User: The target is a decarboxylase from Enterobacteriaceae: MPFVRIMTGDRYSEIQQKQISDILHQALTETFAVPAQDRFHFFECFAAGDRYIDRHYLSTGRTEGAILFNIVAGKPRSTEQKSALYRQLAAQLNEKMGIDGGDVMVVIQFTAAEDWSFSGGKRYQP

The starting nanobody, numbered sequentially along its chain, is: QVQLVESGGGLVQAGGSLRLSCVVSGSSIKNALLGWYRQAPGKQRELVAAIIDPENIHYVDSVKGRFTISKDNAKKTVYLQMNSLKPEDTADYFCNLHRFGRTFIDVWGQGTQVTVSS

The predicted pose of the binder on its target:
Amino acid sequence: MPFVRIMTGDRYSEIQQKQISDILHQALTETFAVPAQDRFHFFECFAAGDRYIDRHYLSTGRTEGAILFNIVAGKPRSTEQKSALYRQLAAQLNEKMGIDGGDVMVVIQFTAAEDWSFSGGKRYQP
Amino acid sequence: QVQLVESGGGLVQAGGSLRLSCVVSGSSIKNALLGWYRQAPGKQRELVAAIIDPENIHYVDSVKGRFTISKDNAKKTVYLQMNSLKPEDTADYFCNLHRFGRTFIDVWGQGTQVTVSS
Repeated sequence: MPFVRIMTGDRYSEIQQKQISDILHQALTETFAVPAQDRFHFFECFAAGDRYIDRHYLSTGRTEGAILFNIVAGKPRSTEQKSALYRQLAAQLNEKMGIDGGDVMVVIQFTAAEDWSFSGGKRYQP
Repeated sequence: QVQLVESGGGLVQAGGSLRLSCVVSGSSIKNALLGWYRQAPGKQRELVAAIIDPENIHYVDSVKGRFTISKDNAKKTVYLQMNSLKPEDTADYFCNLHRFGRTFIDVWGQGTQVTVSS
């Protein structure tokens, strides 16, 4: 169910973008019980003049590699599930890609099933 | 300072093989994106192959099955094994290090010439 807007600068390559998507999907599958065949990730890449991000607000220091994950999920998840997602995502991005944890930002919005139409003009009915 | 030095280019007959090396100094290459690019005279530089780790490798279609990219994190070296070389593979070959972390790094080597004769 979730779709994710992955907002970055313009210096991530296609290969790096694919790896970011794979890491995020695995984290969603393992912590949010998202099905393996339920991936909707959209990269929005900003030139330097198109984004303004505070370097130190609640961060050890953001760089040109800063990423915002805007996750639009279905039903609410617990604090424990959200905390596990945040930890796994930041840890795996660091371990596999060298991305610093200070560059990883996540915002989640929860929705009802009626807020979704996946196709055909049909309201989603789980 | 981060520096990349390519080697292993030269003249080879069609069907032959070459192994390019790119040695990185001044940075770890673990978790970095390392790539080989090439530029023929009058053409734009194009990606040939790229690697983050053995599970994250990309090749341009024209070299699939003939070229193999690999890297050795301990030696800070990325390799391009080029087999079944064709005259159309003639170009300057460049390596690139693209690494995120506390400091963003996007550095190019000076290149090594590969000439494939018919």

Model: Every structure and binding outcome here is computed, and none is measured.

User: What does F100T do in the binder's CDR3?

Model: Phe100 rests against the target's Arg11, Tyr12 and Gly65. With threonine, predicted binding is essentially unchanged, so the parent sequence stays. Thr100 keeps only Tyr12 of those partners but hydrogen-bonds to the backbone of target Met97, which may offset losing the ring.

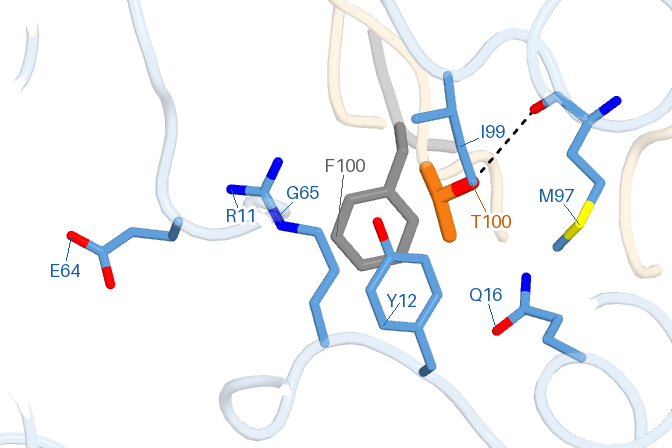
F100T near target Arg11, Tyr12 and Met97, with the old side chain gray, the new one orange and target residues blue. Dashes in these pictures mark polar contacts in a single prediction; some don't hold up in repeat predictions, and the text doesn't count them.

User: What about A50E + F100G + G101E?

Model: Besides replacing Phe100, this alters CDR2's Ala50, which grazes target Ile15, and CDR3's Gly101, which brushes target Thr63, Gly98 and Asp103. The mutant is far less likely to bind, by the model, and has no reliable pose. Removing the ring and adding acids near hydrophobic or acidic neighbors could each contribute.

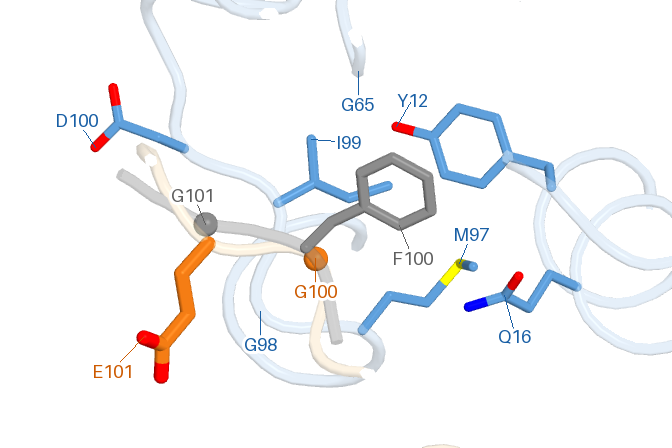
F100G + G101E beside target Tyr12, Gly98 and Asp100.

User: And L33W + N56M?

Model: Leu33 in CDR1 lies against Ile15 and Gln16 of a target helix, and Asn56 in CDR2 meets Gln19 further along it. Predicted affinity is much lower, and no convincing complex forms. Tryptophan may be too bulky here, though methionine's part cannot be separated.

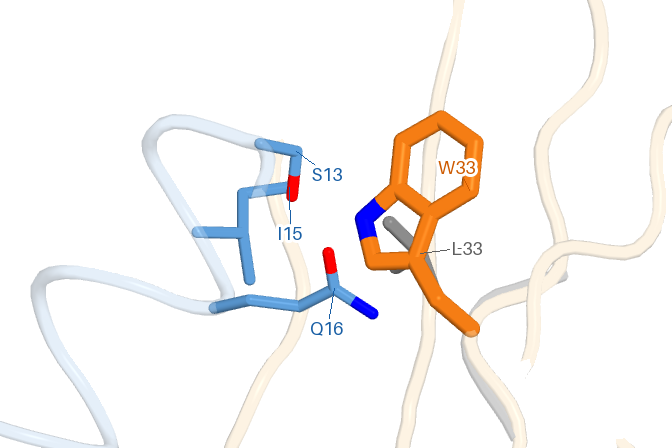
L33W, overlaid on the parent's pose, with target Ile15 and Gln16.

User: How does L33K + A50S fare?

Model: Both original residues touch target Ile15, Ala50 only lightly. This mutant underperforms badly in silico, with its placement uncertain. A charge and a hydroxyl probably make poor company for the greasy isoleucine.

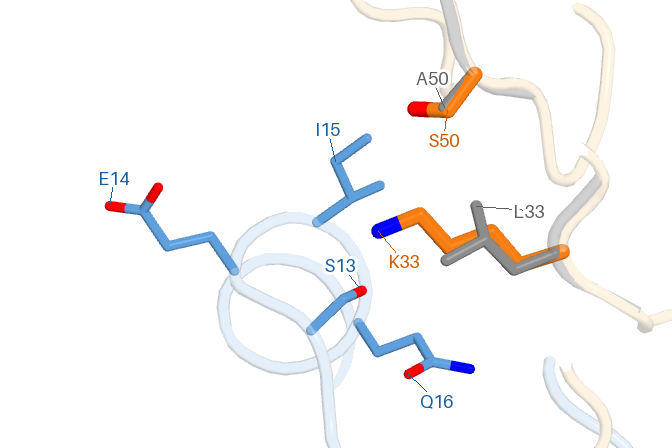
L33K + A50S, overlaid on the parent's pose, beside target Ile15 and Gln16.

User: What happens with N31D + F100R?

Model: Asn31 in CDR1 hydrogen-bonds to the backbone of target Glu95 and leans on Lys96 and Met97, while Phe100 sits against target Arg11 and Tyr12. Predicted binding is sharply reduced, leaving no trustworthy pose. Aspartate cannot donate a side-chain hydrogen bond as asparagine can, and each new charge may face a like one, at Glu95 or Arg11.

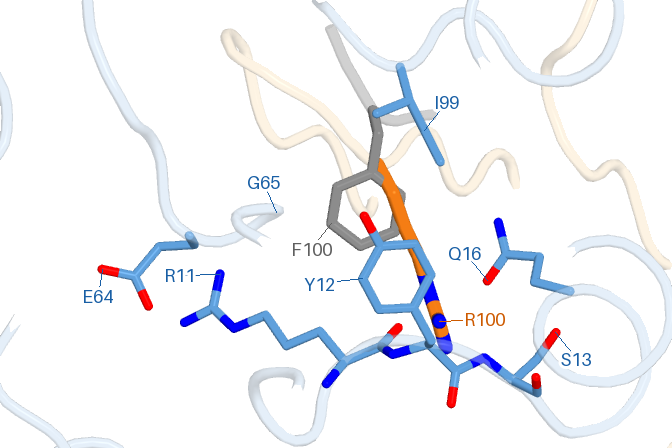
F100R, overlaid on the parent's pose, near target Arg11 and Tyr12.

User: And L33F + F100L?

Model: These exchange the hydrophobic side chains facing target Ile15 and Gln16, and target Arg11, Tyr12 and Gly65. Predicted affinity is about the same, and the parent sequence is retained. Phe33 holds only Ile15, while Leu100 touches Arg11, Tyr12, Gln16, Met97 and Ile99. Elsewhere, binder His98 settles against Arg11, and binder Asn31 loses Met97. The gains and losses seem to cancel.

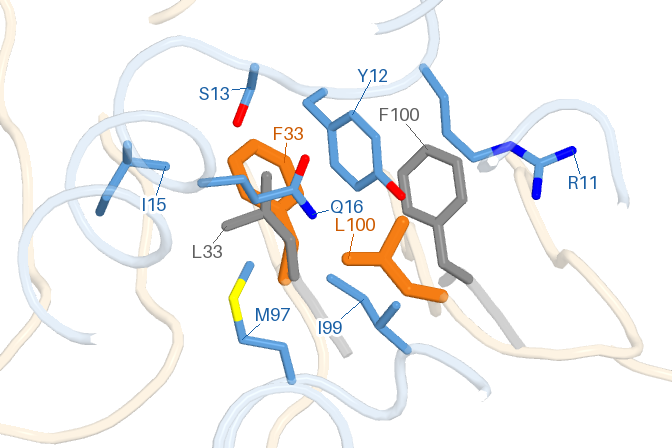
L33F + F100L among target Arg11, Tyr12, Ile15 and Met97.

User: What does L33W + A50I give?

Model: Leu33 and Ala50, the neighbors of target Ile15, both grow. By the model, the mutant is much less likely to bind, and it finds no dependable position. Both Trp33 mutants fare poorly while Phe33 is tolerated, suggesting a size limit, although tryptophan never appears alone.

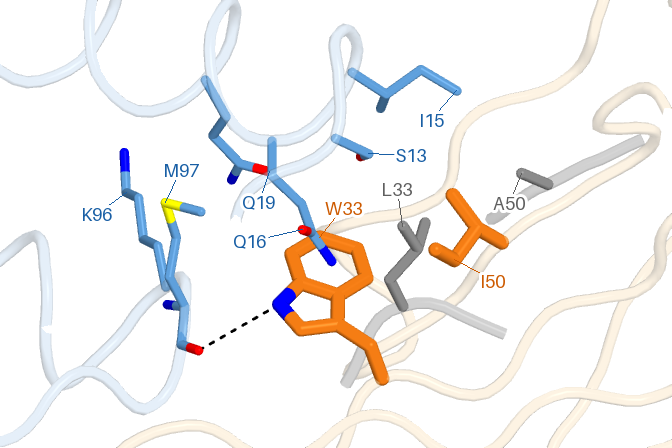
L33W + A50I next to target Ile15 and Gln16.

User: How about N56Y?

Model: Asn56 touches only target Gln19. The mutant outperforms in silico and becomes the parent sequence. Tyr56 stretches along the helix over Ile15, Lys18, Gln19 and Asp22, and hydrogen-bonds to Asp22. Its broad ring and polar tip probably suit this mixture of hydrocarbon and charge, and as the sole mutation it earns the credit.

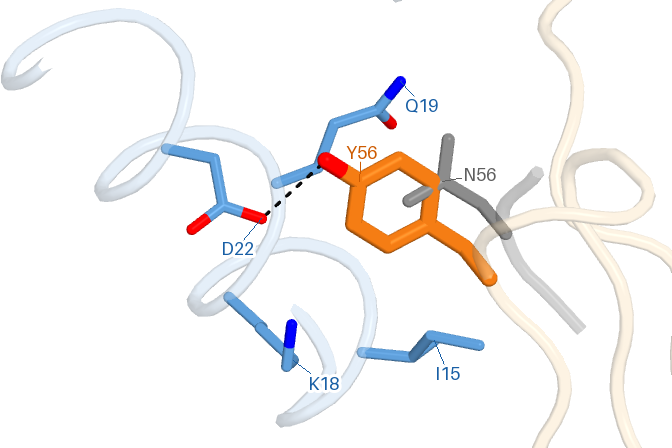
N56Y with target Ile15, Lys18, Gln19 and Asp22.

User: What about N31G + H98Q?

Model: Asn31 engages the target from Glu95 to Met97, and His98 in CDR3 hydrogen-bonds to target Gln16 and the Arg11 backbone. Predicted binding is improved, so both mutations join Tyr56 in the parent sequence. Yet those hydrogen bonds disappear: Gly31 merely skims Lys96 and Met97, and Gln98 is only faintly in touch with Arg11 and Gln16. The contacts do not explain the gain, and neither mutation can claim it alone.

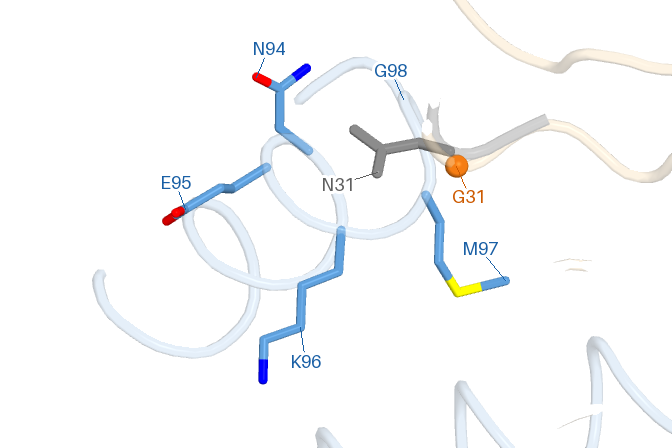
N31G near target Glu95, Lys96 and Met97.

User: And G31E + D53Y + R102Q?

Model: Gly31 lies close to target Lys96 and Met97, CDR2's Asp53 grazes target Gln19, and CDR3's Arg102 forms a salt bridge with target Asp100. Predicted affinity is far lower, with no credible complex. Glutamine cannot supply the bridge's positive charge, and Glu31 again brings an acid near target Glu95. Either could matter, as could the bulk of Tyr53.

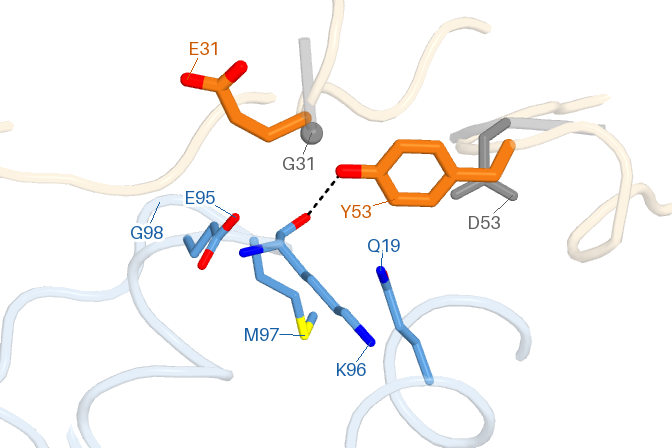
G31E + D53Y with target Gln19, Glu95, Lys96 and Met97.

User: What does P54E + R102K + T103E do?

Model: Pro54 in CDR2 and Thr103 in CDR3 have no lasting target contacts, whereas Arg102 pairs with target Asp100. The mutant performs comparably in silico and is not carried forward. Lys102 preserves the salt bridge and hydrogen-bonds to target Thr60, while neither glutamate engages the target. Either positive residue appears to serve.

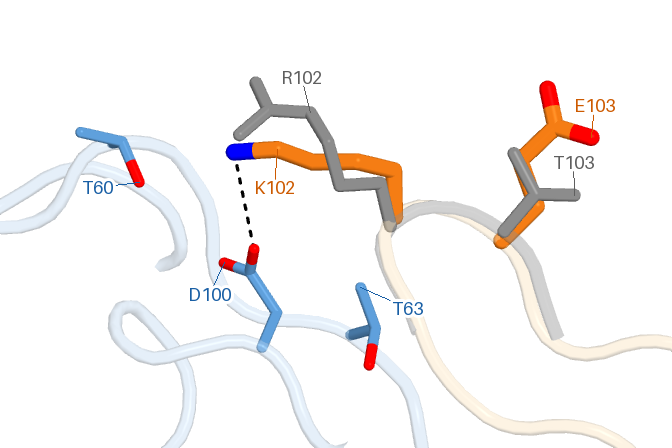
R102K + T103E near target Thr60 and Asp100.

User: How does D53N + R102K + F104Y compare?

Model: Asp53 brushes target Gln19, Arg102 bridges to target Asp100, and Phe104 in CDR3 lies against target Arg11. This mutant is more likely to bind, by the model, and all three mutations enter the parent sequence. The partners stay the same, with Lys102 also nestling against Asp100. Removing the charge at 53 or adding the hydroxyl at 104 might help, but the contacts single out no cause.

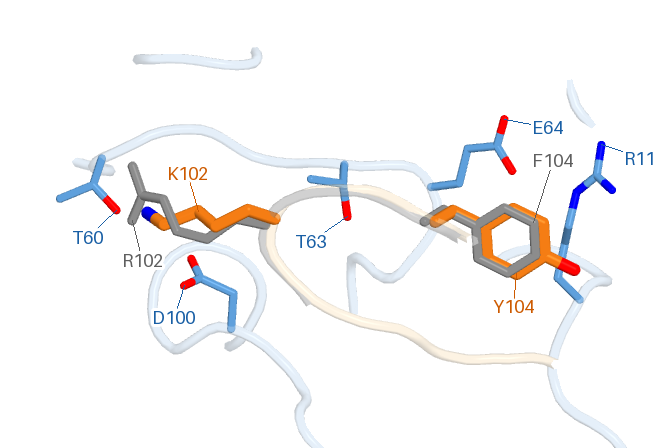
R102K + F104Y beside target Arg11, Glu64 and Asp100.

User: And Y104W?

Model: Tyr104 rests on target Arg11. With tryptophan, predicted binding is greatly reduced. Trp104 still meets Arg11, so the contacts leave the drop unexplained. The larger ring may fit less well than that of tyrosine or phenylalanine.

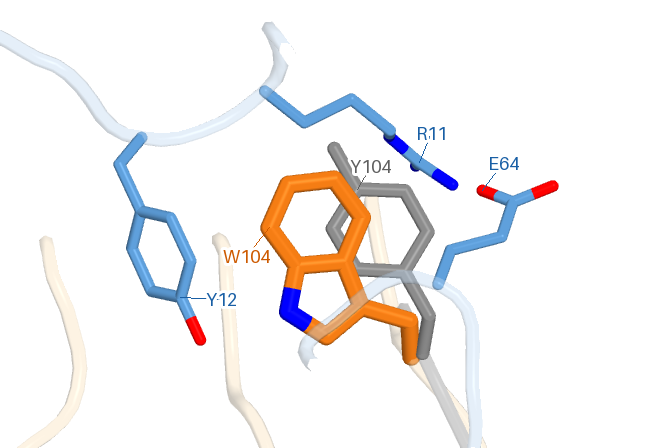
Y104W with target Arg11, Tyr12 and Glu64.

User: What about I52L + Y104F?

Model: Ile52 in CDR2 covers target Ile15, Gln16 and Gln19, and Tyr104 contacts target Arg11. The mutant underperforms in silico. Leu52 loses Ile15, while Phe104 keeps Arg11 and adds target Glu64. Leucine's different branching may spoil the fit to the helix, though the missing hydroxyl could also count.

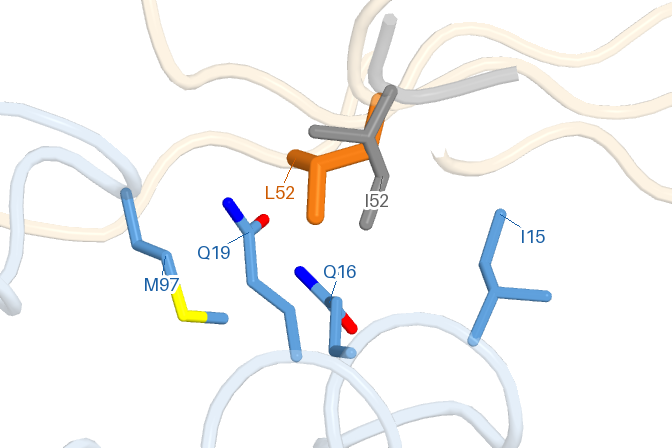
I52L against target Ile15, Gln16 and Gln19.

User: What happens with A50V + I52Y?

Model: Ala50 only just reaches target Ile15, where Ile52 is also seated. Predicted affinity is much lower, and the pose is unresolved. Enlarging both may crowd the helix. Every mutant replacing Ala50 does badly, but each carries other mutations too.

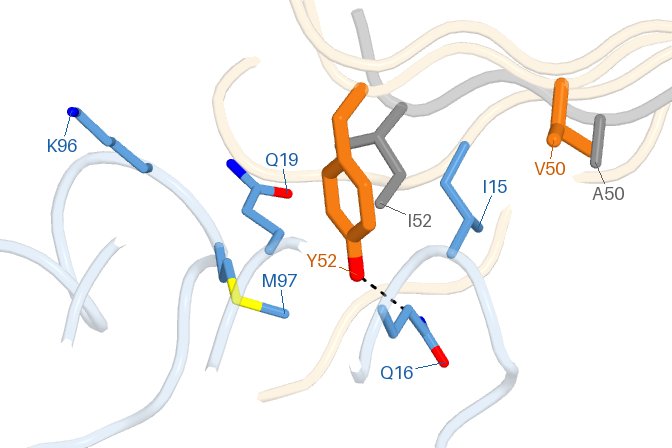
A50V + I52Y near target Ile15, Gln16 and Gln19.

User: And N53H + Q98K?

Model: Asn53 lightly touches target Gln19, as Gln98 does target Arg11 and Gln16. Predicted binding is reduced, so the parent sequence stands. His53 still grazes Gln19, but Lys98 makes no persistent contact. Repulsion from Arg11 is plausible, though the mutations are not separated.

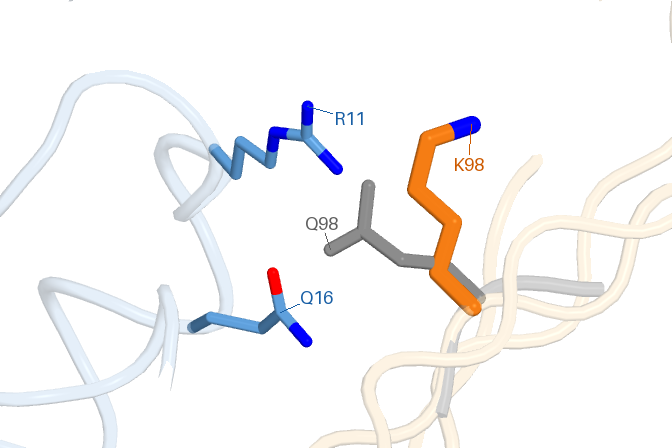
Q98K with target Arg11 and Gln16.

User: Which design comes out best overall?

Model: It carries N31G + D53N + N56Y + H98Q + R102K + F104Y. Its predicted binding is greatly improved over the start, and its interface is confidently modelled. The sequence is: QVQLVESGGGLVQAGGSLRLSCVVSGSSIKGALLGWYRQAPGKQRELVAAIINPEYIHYVDSVKGRFTISKDNAKKTVYLQMNSLKPEDTADYFCNLQRFGKTYIDVWGQGTQVTVSS

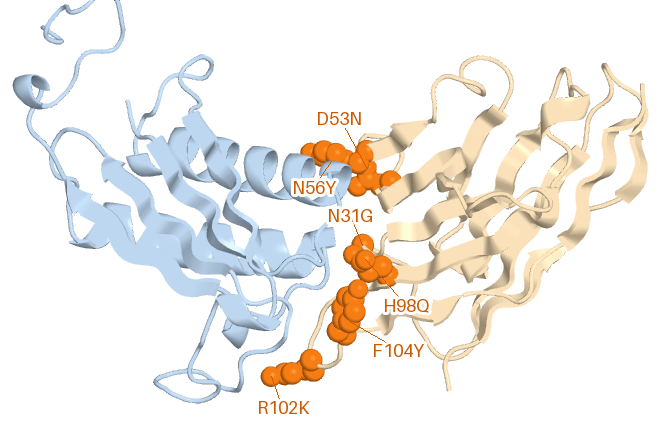
The final complex, target pale blue and binder pale orange, with side chains that differ from the start as orange spheres.

User: What does this target want from a binder?

Model: The predictions favor close, mostly hydrophobic coverage of the helix running from target Ile15 to Asp22. Binder Leu33 and Ile52 cover Ile15 and Gln16, with Ala50 staying small beside them. Tyr56, the one gain traced to a single mutation, extends that coverage and hydrogen-bonds to Asp22.

At the target's Arg11 and Tyr12 loop, they favor an uncharged side chain at binder position 100, with phenylalanine retained and threonine or leucine tolerated, and tyrosine or phenylalanine at 104. Positive residues pair with the target's acids: lysine or arginine at binder position 102 with Asp100, and binder Lys30 with Glu95 in the final model. Gly31, Asn53 and Gln98 accompany predicted gains despite touching the target only lightly.

The clearest thing to avoid is tryptophan at 104. More tentatively, because the evidence comes from combined mutations, the predictions disfavor tryptophan or lysine at 33, replacing Ala50 or Ile52, acids at 31, positive charges at 98 or 100, and losing the positive charge at 102.